A glutamate on a β-strand stands out at this site on a MoaD/ThiS family protein from Actinomycetes, offering a binder both a negative charge and backbone hydrogen bonds. Beside the strand lies a helix with an accessible alanine and leucine. The binder is a nanobody (VHH), numbered sequentially along its chain rather than by an antibody scheme. All structures and changes in binding described here come from computation, not experiment.

Target sequence: MSKTVLMRYFAGIADTAGISQETVELSPDATVADLANTLSALHGEQFRLNLAVCALISSGRRLQDDDPLLDGAEIDALPPFAGG

Starting nanobody: EVQLVESGGGLVEAGGSLRLSCVASGLTDSIISMAWFRQVPGQEREFVSHINTRSGSTYYADSVKGRFTISRDNAKNAMYLQMNELKPDDTAVYYCAAHLVRRGPGGTNIIRLFWGQGTQVTVSS

At the outset, the nanobody's CDR3 runs along the target strand, pairing backbone to backbone with T23 and E25, while its R112 forms a salt bridge with that same glutamate. CDR1 and CDR2 face the target helix around A41 and L42. Each design makes its swaps in the template, the best nanobody so far, and is compared with it.

H99->L and N109->V, made together in CDR3, are predicted to be very harmful. In the template, H99 hydrogen-bonds to the backbone of target E25 and rests against T38, while N109 contacts target I19, hydrogen-bonds to E22 and pairs with the T23 backbone. Neither new side chain can form hydrogen bonds. The design yields no reliable binding geometry, so its contacts are unknown and the blame cannot be divided.

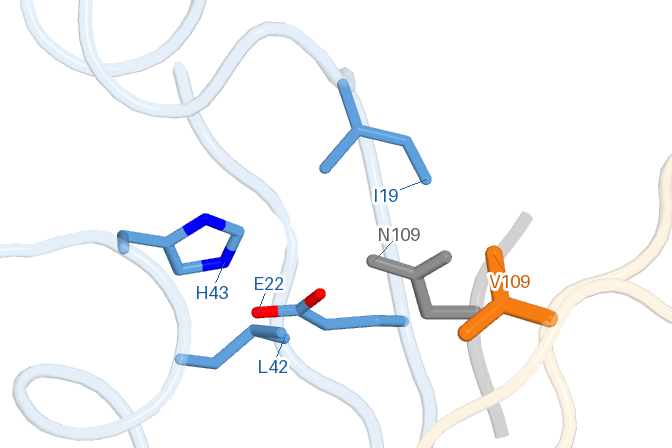
N109->V laid onto the template's pose near target I19, E22, L42 and H43, with the old side chain gray, the new one orange and target residues blue. These views use one predicted model apiece and draw its polar contacts as dashes; the text counts only contacts that most of the models share.

S33->L in CDR1 is predicted to be helpful. Serine only grazes target A41, whereas leucine settles against both A41 and L42, plausibly covering a nonpolar patch that serine is too small to reach. Nearby contacts shift: the binder's H50 meets A41 and its N109 pairs with the target Q21 backbone, while N52 and V101 ease off the helix. This design becomes the template.

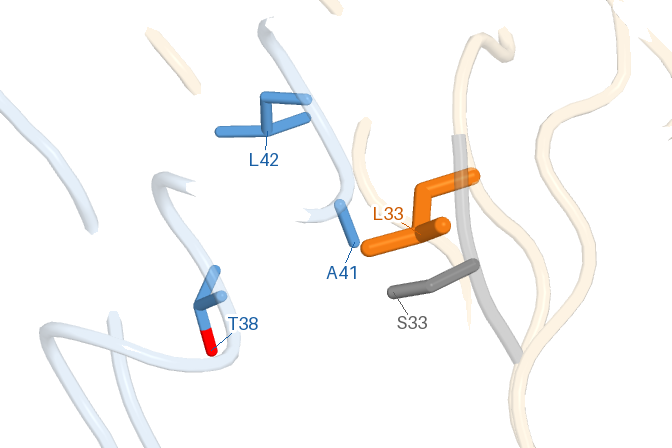
S33->L beside target T38, A41 and L42.

The pair I32->V in CDR1 and G107->D in CDR3 is predicted to be helpful. Valine keeps the contact isoleucine had with target L42. Glycine only brushes target I19, but aspartate lies against the loop residue S20 and hydrogen-bonds with it through both side chain and backbone. That network is the likelier source of the gain, although neither swap is tested alone. Both are carried into the new template.

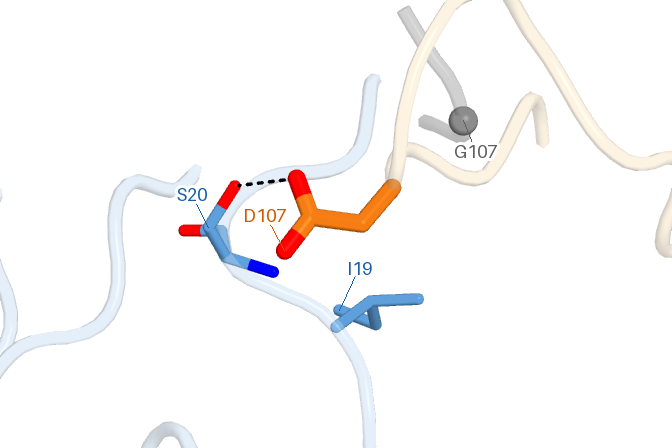
G107->D beside target I19 and S20.

For I111->L in CDR3, the predicted effect is harmless, with no real gain. Like isoleucine, leucine nestles among target E22, V24 and L42 and preserves the backbone pairing with T23 and E25. The space between strand and helix seems to accept either branching pattern. The template keeps I111.

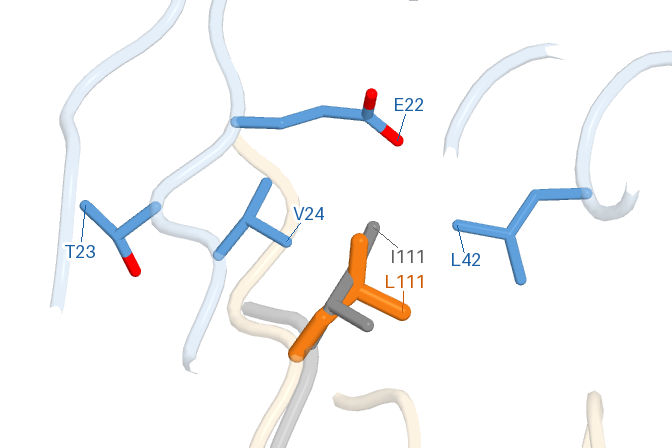
I111->L among target E22, T23, V24 and L42.

Combining V101->L with I111->L, both in CDR3, is predicted to be harmless, leaving binding about level. V101 is only just within reach of target L42, and the longer leucine finds no lasting contact. L111 holds target V24, L42 and the backbone pairing, though it no longer rests on E22. Extra bulk at 101 appears to add nothing, and neither swap is kept.

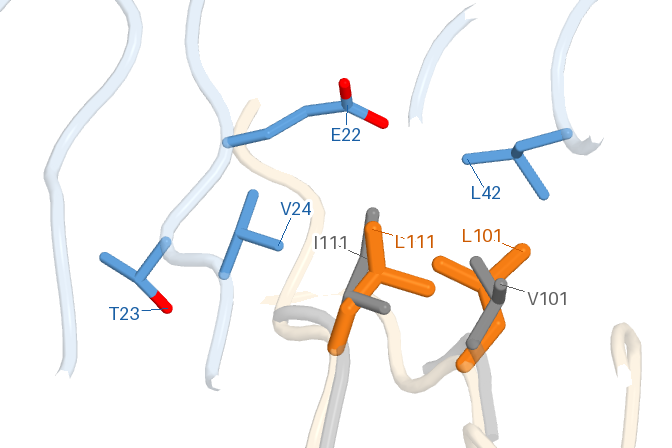
V101->L and I111->L, with target E22, T23, V24 and L42.

S30->R in CDR1 is predicted to be neutral. Neither serine nor arginine makes a persistent contact with the target. The site has several acidic residues, but a positive charge here apparently finds none of them, and S30 stays.

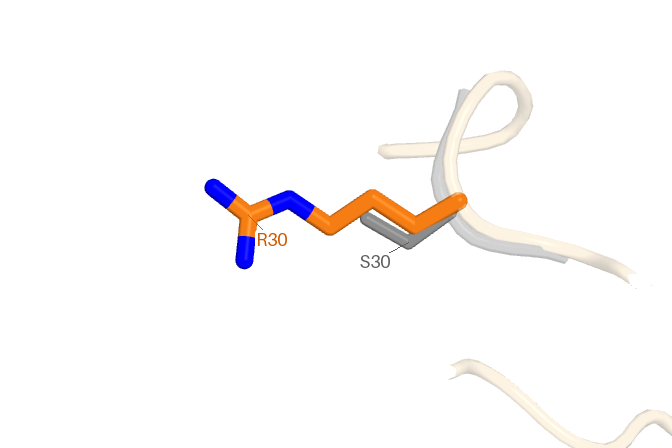
S30->R, with no target residue close enough to draw.

Removing a CDR3 side chain with N109->G is predicted to be harmless. Asparagine's contacts with target I19 and E22 disappear, including the hydrogen bond to E22, yet glycine still pairs with the backbone of target Q21 and T23. This suggests that the main chain does the important work at 109. With nothing gained, the template retains asparagine.

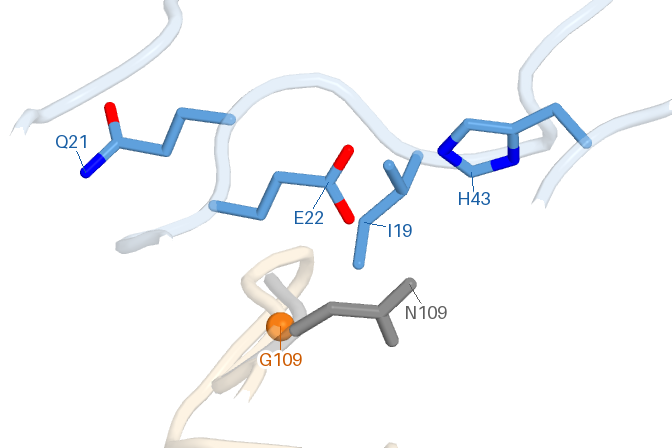
N109->G near target I19, Q21, E22 and H43.

L33->V in CDR1 makes little predicted difference to binding. Valine covers target A41 and L42 as leucine does, so a smaller aliphatic group seems sufficient. Elsewhere, the binder's H99 loses its hydrogen bond to target E25, while its Y59 reaches R48 and its D107 pairs with Q21. L33 remains in the template.

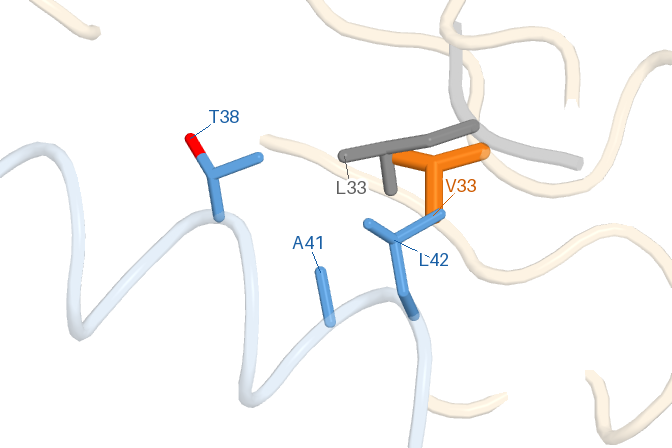
L33->V beside target T38, A41 and L42.

Together, L33->Q in CDR1 and L113->Y in CDR3 are predicted to be severely harmful. The template's L33 covers target A41 and L42, and its L113 lies along target E25 and L26, with a backbone hydrogen bond to E25. No dependable pose emerges for the new design. A polar amide may suit the helix patch poorly, or tyrosine may crowd the strand, but the two effects cannot be separated. Both leucines stay.

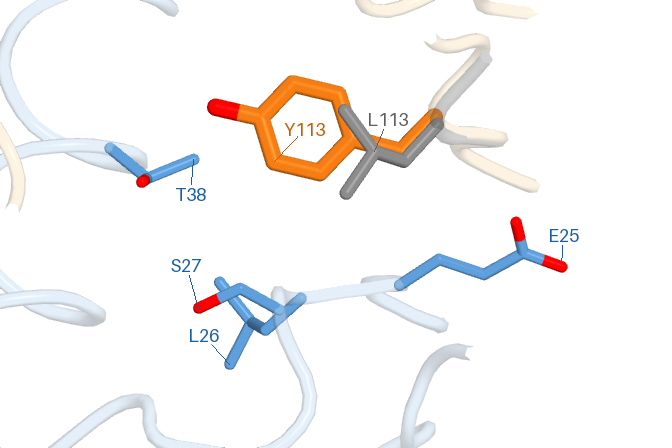
L113->Y near target E25, L26, S27 and T38.

R103->N in CDR3 is predicted to be harmless. Arginine merely skims target G18 and I19, and asparagine has no regular partner on the target. The long side chain and its charge appear to contribute little at this edge of the site. The template is unchanged.

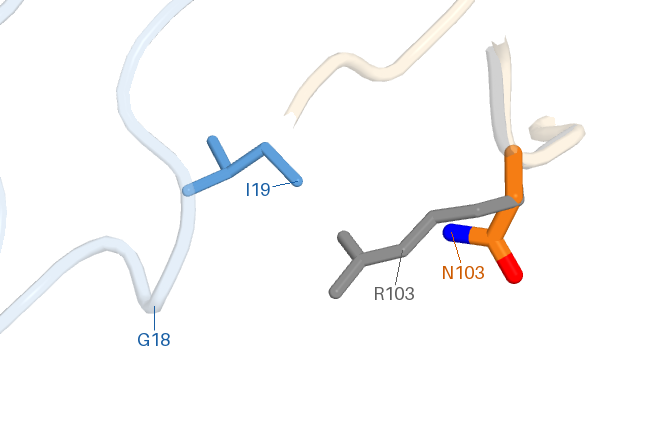
R103->N near target G18 and I19.

The CDR3 swaps D107->E and L113->T are predicted to be strongly harmful as a pair. Glutamate keeps aspartate's charge but loses the whole network with target S20, only grazing I19 and Q21, perhaps because its extra carbon misplaces the carboxylate. Threonine adds a hydrogen bond to the target E25 backbone but gives up leucine's contact with L26, and the binder's H99 loses its own bond to E25. Either swap could be responsible, and both are dropped.

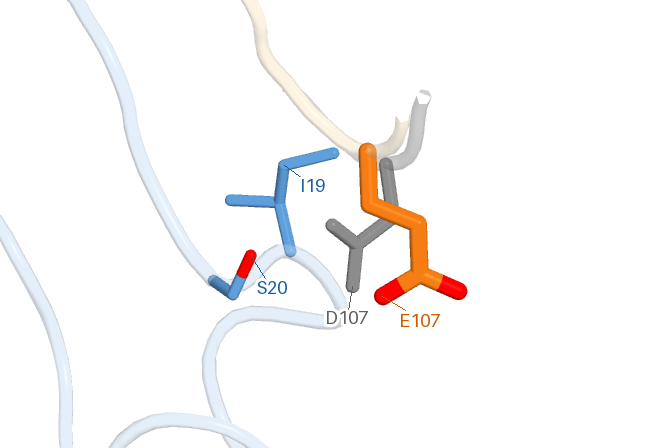
D107->E beside target I19 and S20.

On its own, N109->V in CDR3 is predicted to be very harmful. Valine still touches target I19 and E22 and pairs with T23, but loses the hydrogen bond to E22 and the backbone pairing with Q21. The binder's D107 also loses its backbone pairing with target S20, and its T108 leaves Q21.

Glycine does without the E22 bond at no predicted cost, so that loss is an unlikely explanation. More plausibly, the β-branched valine disturbs how this stretch of CDR3 lies against the target. The swap might also account for the earlier result alongside H99->L. The template keeps N109.

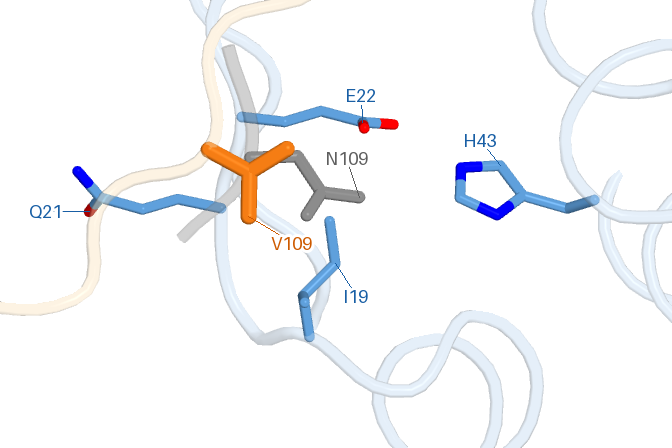
N109->V near target I19, Q21, E22 and H43.

With D107->H and I111->S in CDR3, the prediction is a harmful change. Histidine retains only the backbone pairing from aspartate's network with target S20. Serine still pairs with target T23 and E25 and touches V24, but no longer reaches E22 or L42. The binder's N109 and H99 also lose hydrogen bonds, to E22 and E25 respectively. Intact backbone pairing at the swapped positions seems insufficient, though each swap's share is unknown. Neither is adopted.

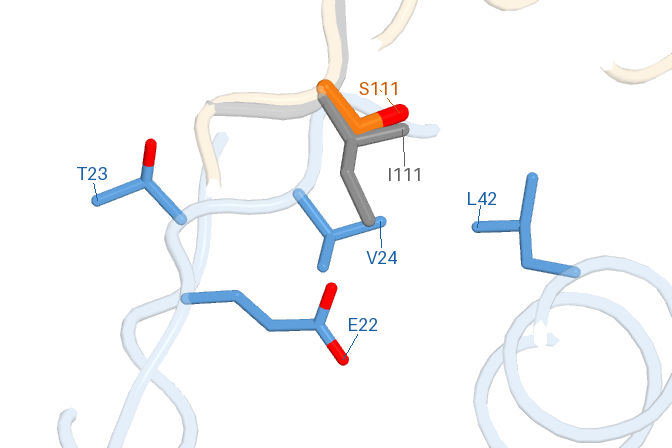
I111->S among target E22, T23, V24 and L42.

L33->F in CDR1 with V101->A in CDR3 is predicted to do great harm. Phenylalanine keeps target A41 and L42 and extends to T38, while alanine loses valine's faint touch on L42. Elsewhere, the binder's I111 comes away from target E22, and its R45 loses a hydrogen bond to D29. Since V101 has so little contact to lose, the bulky ring is the more natural suspect, but that remains an inference from a paired change. The template stands.

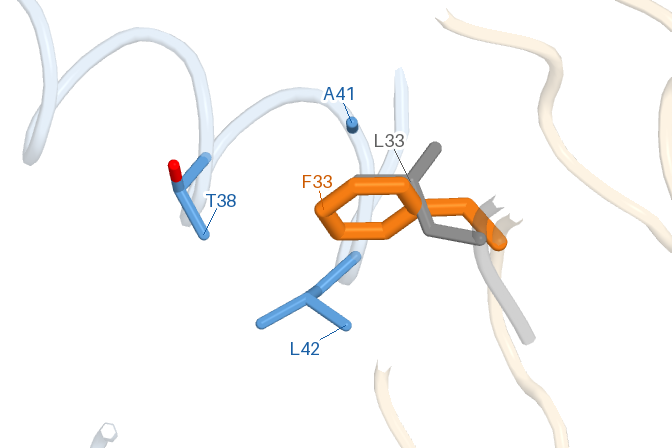
L33->F beside target T38, A41 and L42.

H50->R in CDR2 is predicted to be helpful. Histidine rests on target A41, whereas arginine makes only glancing contact with N37, T38 and A41. The binder's Y59 now lies against A41, and its H99 leaves T38. These contacts do not explain the gain, although a positive charge may generally suit this acidic site. The design becomes the template.

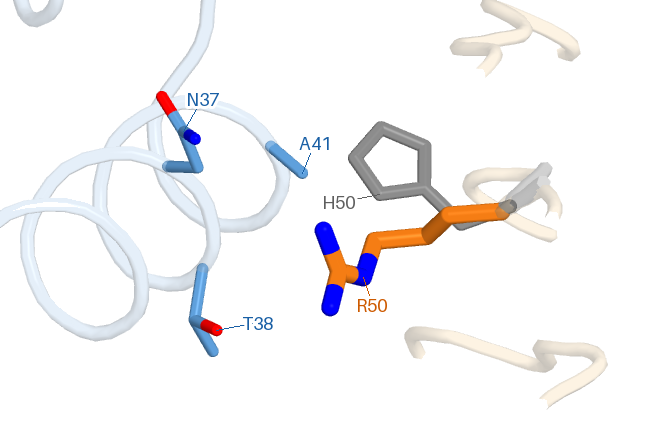
H50->R near target N37, T38 and A41.

L33->W in CDR1 is predicted to be highly harmful. Tryptophan touches target T38 and A41 but gives up leucine's contact with L42. The binder's Y59 leaves A41, and its distant D107 loses backbone pairing with target S20, while new contacts from F37, H99 and V101 apparently fail to compensate. The large ring probably shifts the nanobody on the helix, consistent with the phenylalanine design. L33 is retained.

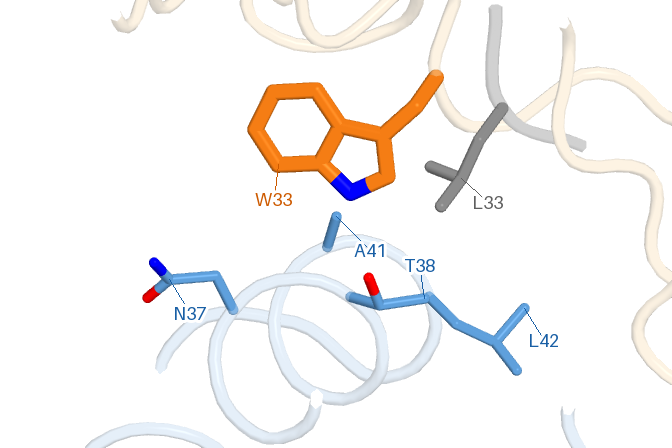
L33->W near target N37, T38, A41 and L42.

Making R50->F in CDR2 along with I111->M in CDR3 is predicted to be very harmful. Phenylalanine sits more closely against target N37, T38 and A41 than arginine does, but removes the charge. Methionine keeps target V24, L42 and the backbone pairing while losing E22, a loss tolerated earlier with leucine. The binder's H99 and R112 both loosen their hold on target E25. Neither swap is isolated, and neither is kept.

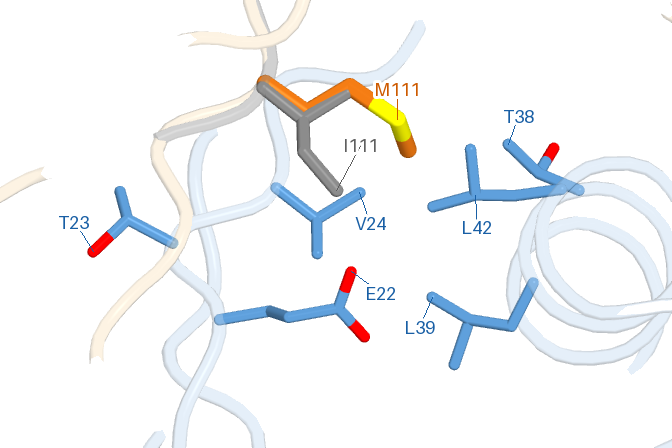
I111->M among target E22, T23, V24, T38, L39 and L42.

The best design overall is the template carrying I32->V, S33->L, H50->R and G107->D. It is predicted to bind far better than the starting nanobody, with a confidently modelled interface.

Best sequence: EVQLVESGGGLVEAGGSLRLSCVASGLTDSIVLMAWFRQVPGQEREFVSRINTRSGSTYYADSVKGRFTISRDNAKNAMYLQMNELKPDDTAVYYCAAHLVRRGPGDTNIIRLFWGQGTQVTVSS

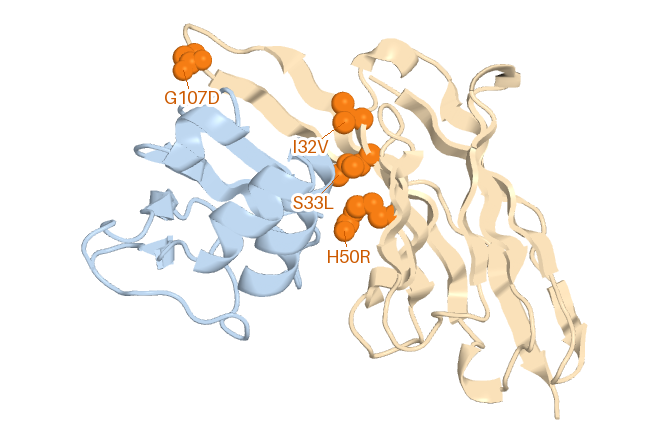
The whole final complex, with the target pale blue, the binder pale orange and the side chains that differ from the start as orange spheres.

The predictions favor a binder whose CDR3 backbone pairs with the target from S20 to E25. Within that stretch, they favor aspartate at 107 against target S20, asparagine or glycine at 109, and isoleucine or leucine at 111 against target V24 and L42. The binder's H99, R112 and L113 surround target E25 in the best model, though none is tested alone. On the helix side, target A41 and L42 are best served by leucine or valine at 33, with V32 alongside, and arginine is preferred to histidine at 50. The swaps tried at 30 and 103, and leucine at 101, make little difference.

The clearest things to avoid are valine at 109 and tryptophan at 33. Paired swaps also cast doubt on phenylalanine or glutamine at 33, phenylalanine at 50, glutamate or histidine at 107, serine or methionine at 111, and tyrosine or threonine at 113. Overall, the modelled site rewards an undisturbed strand pairing and moderately sized aliphatic side chains against the helix.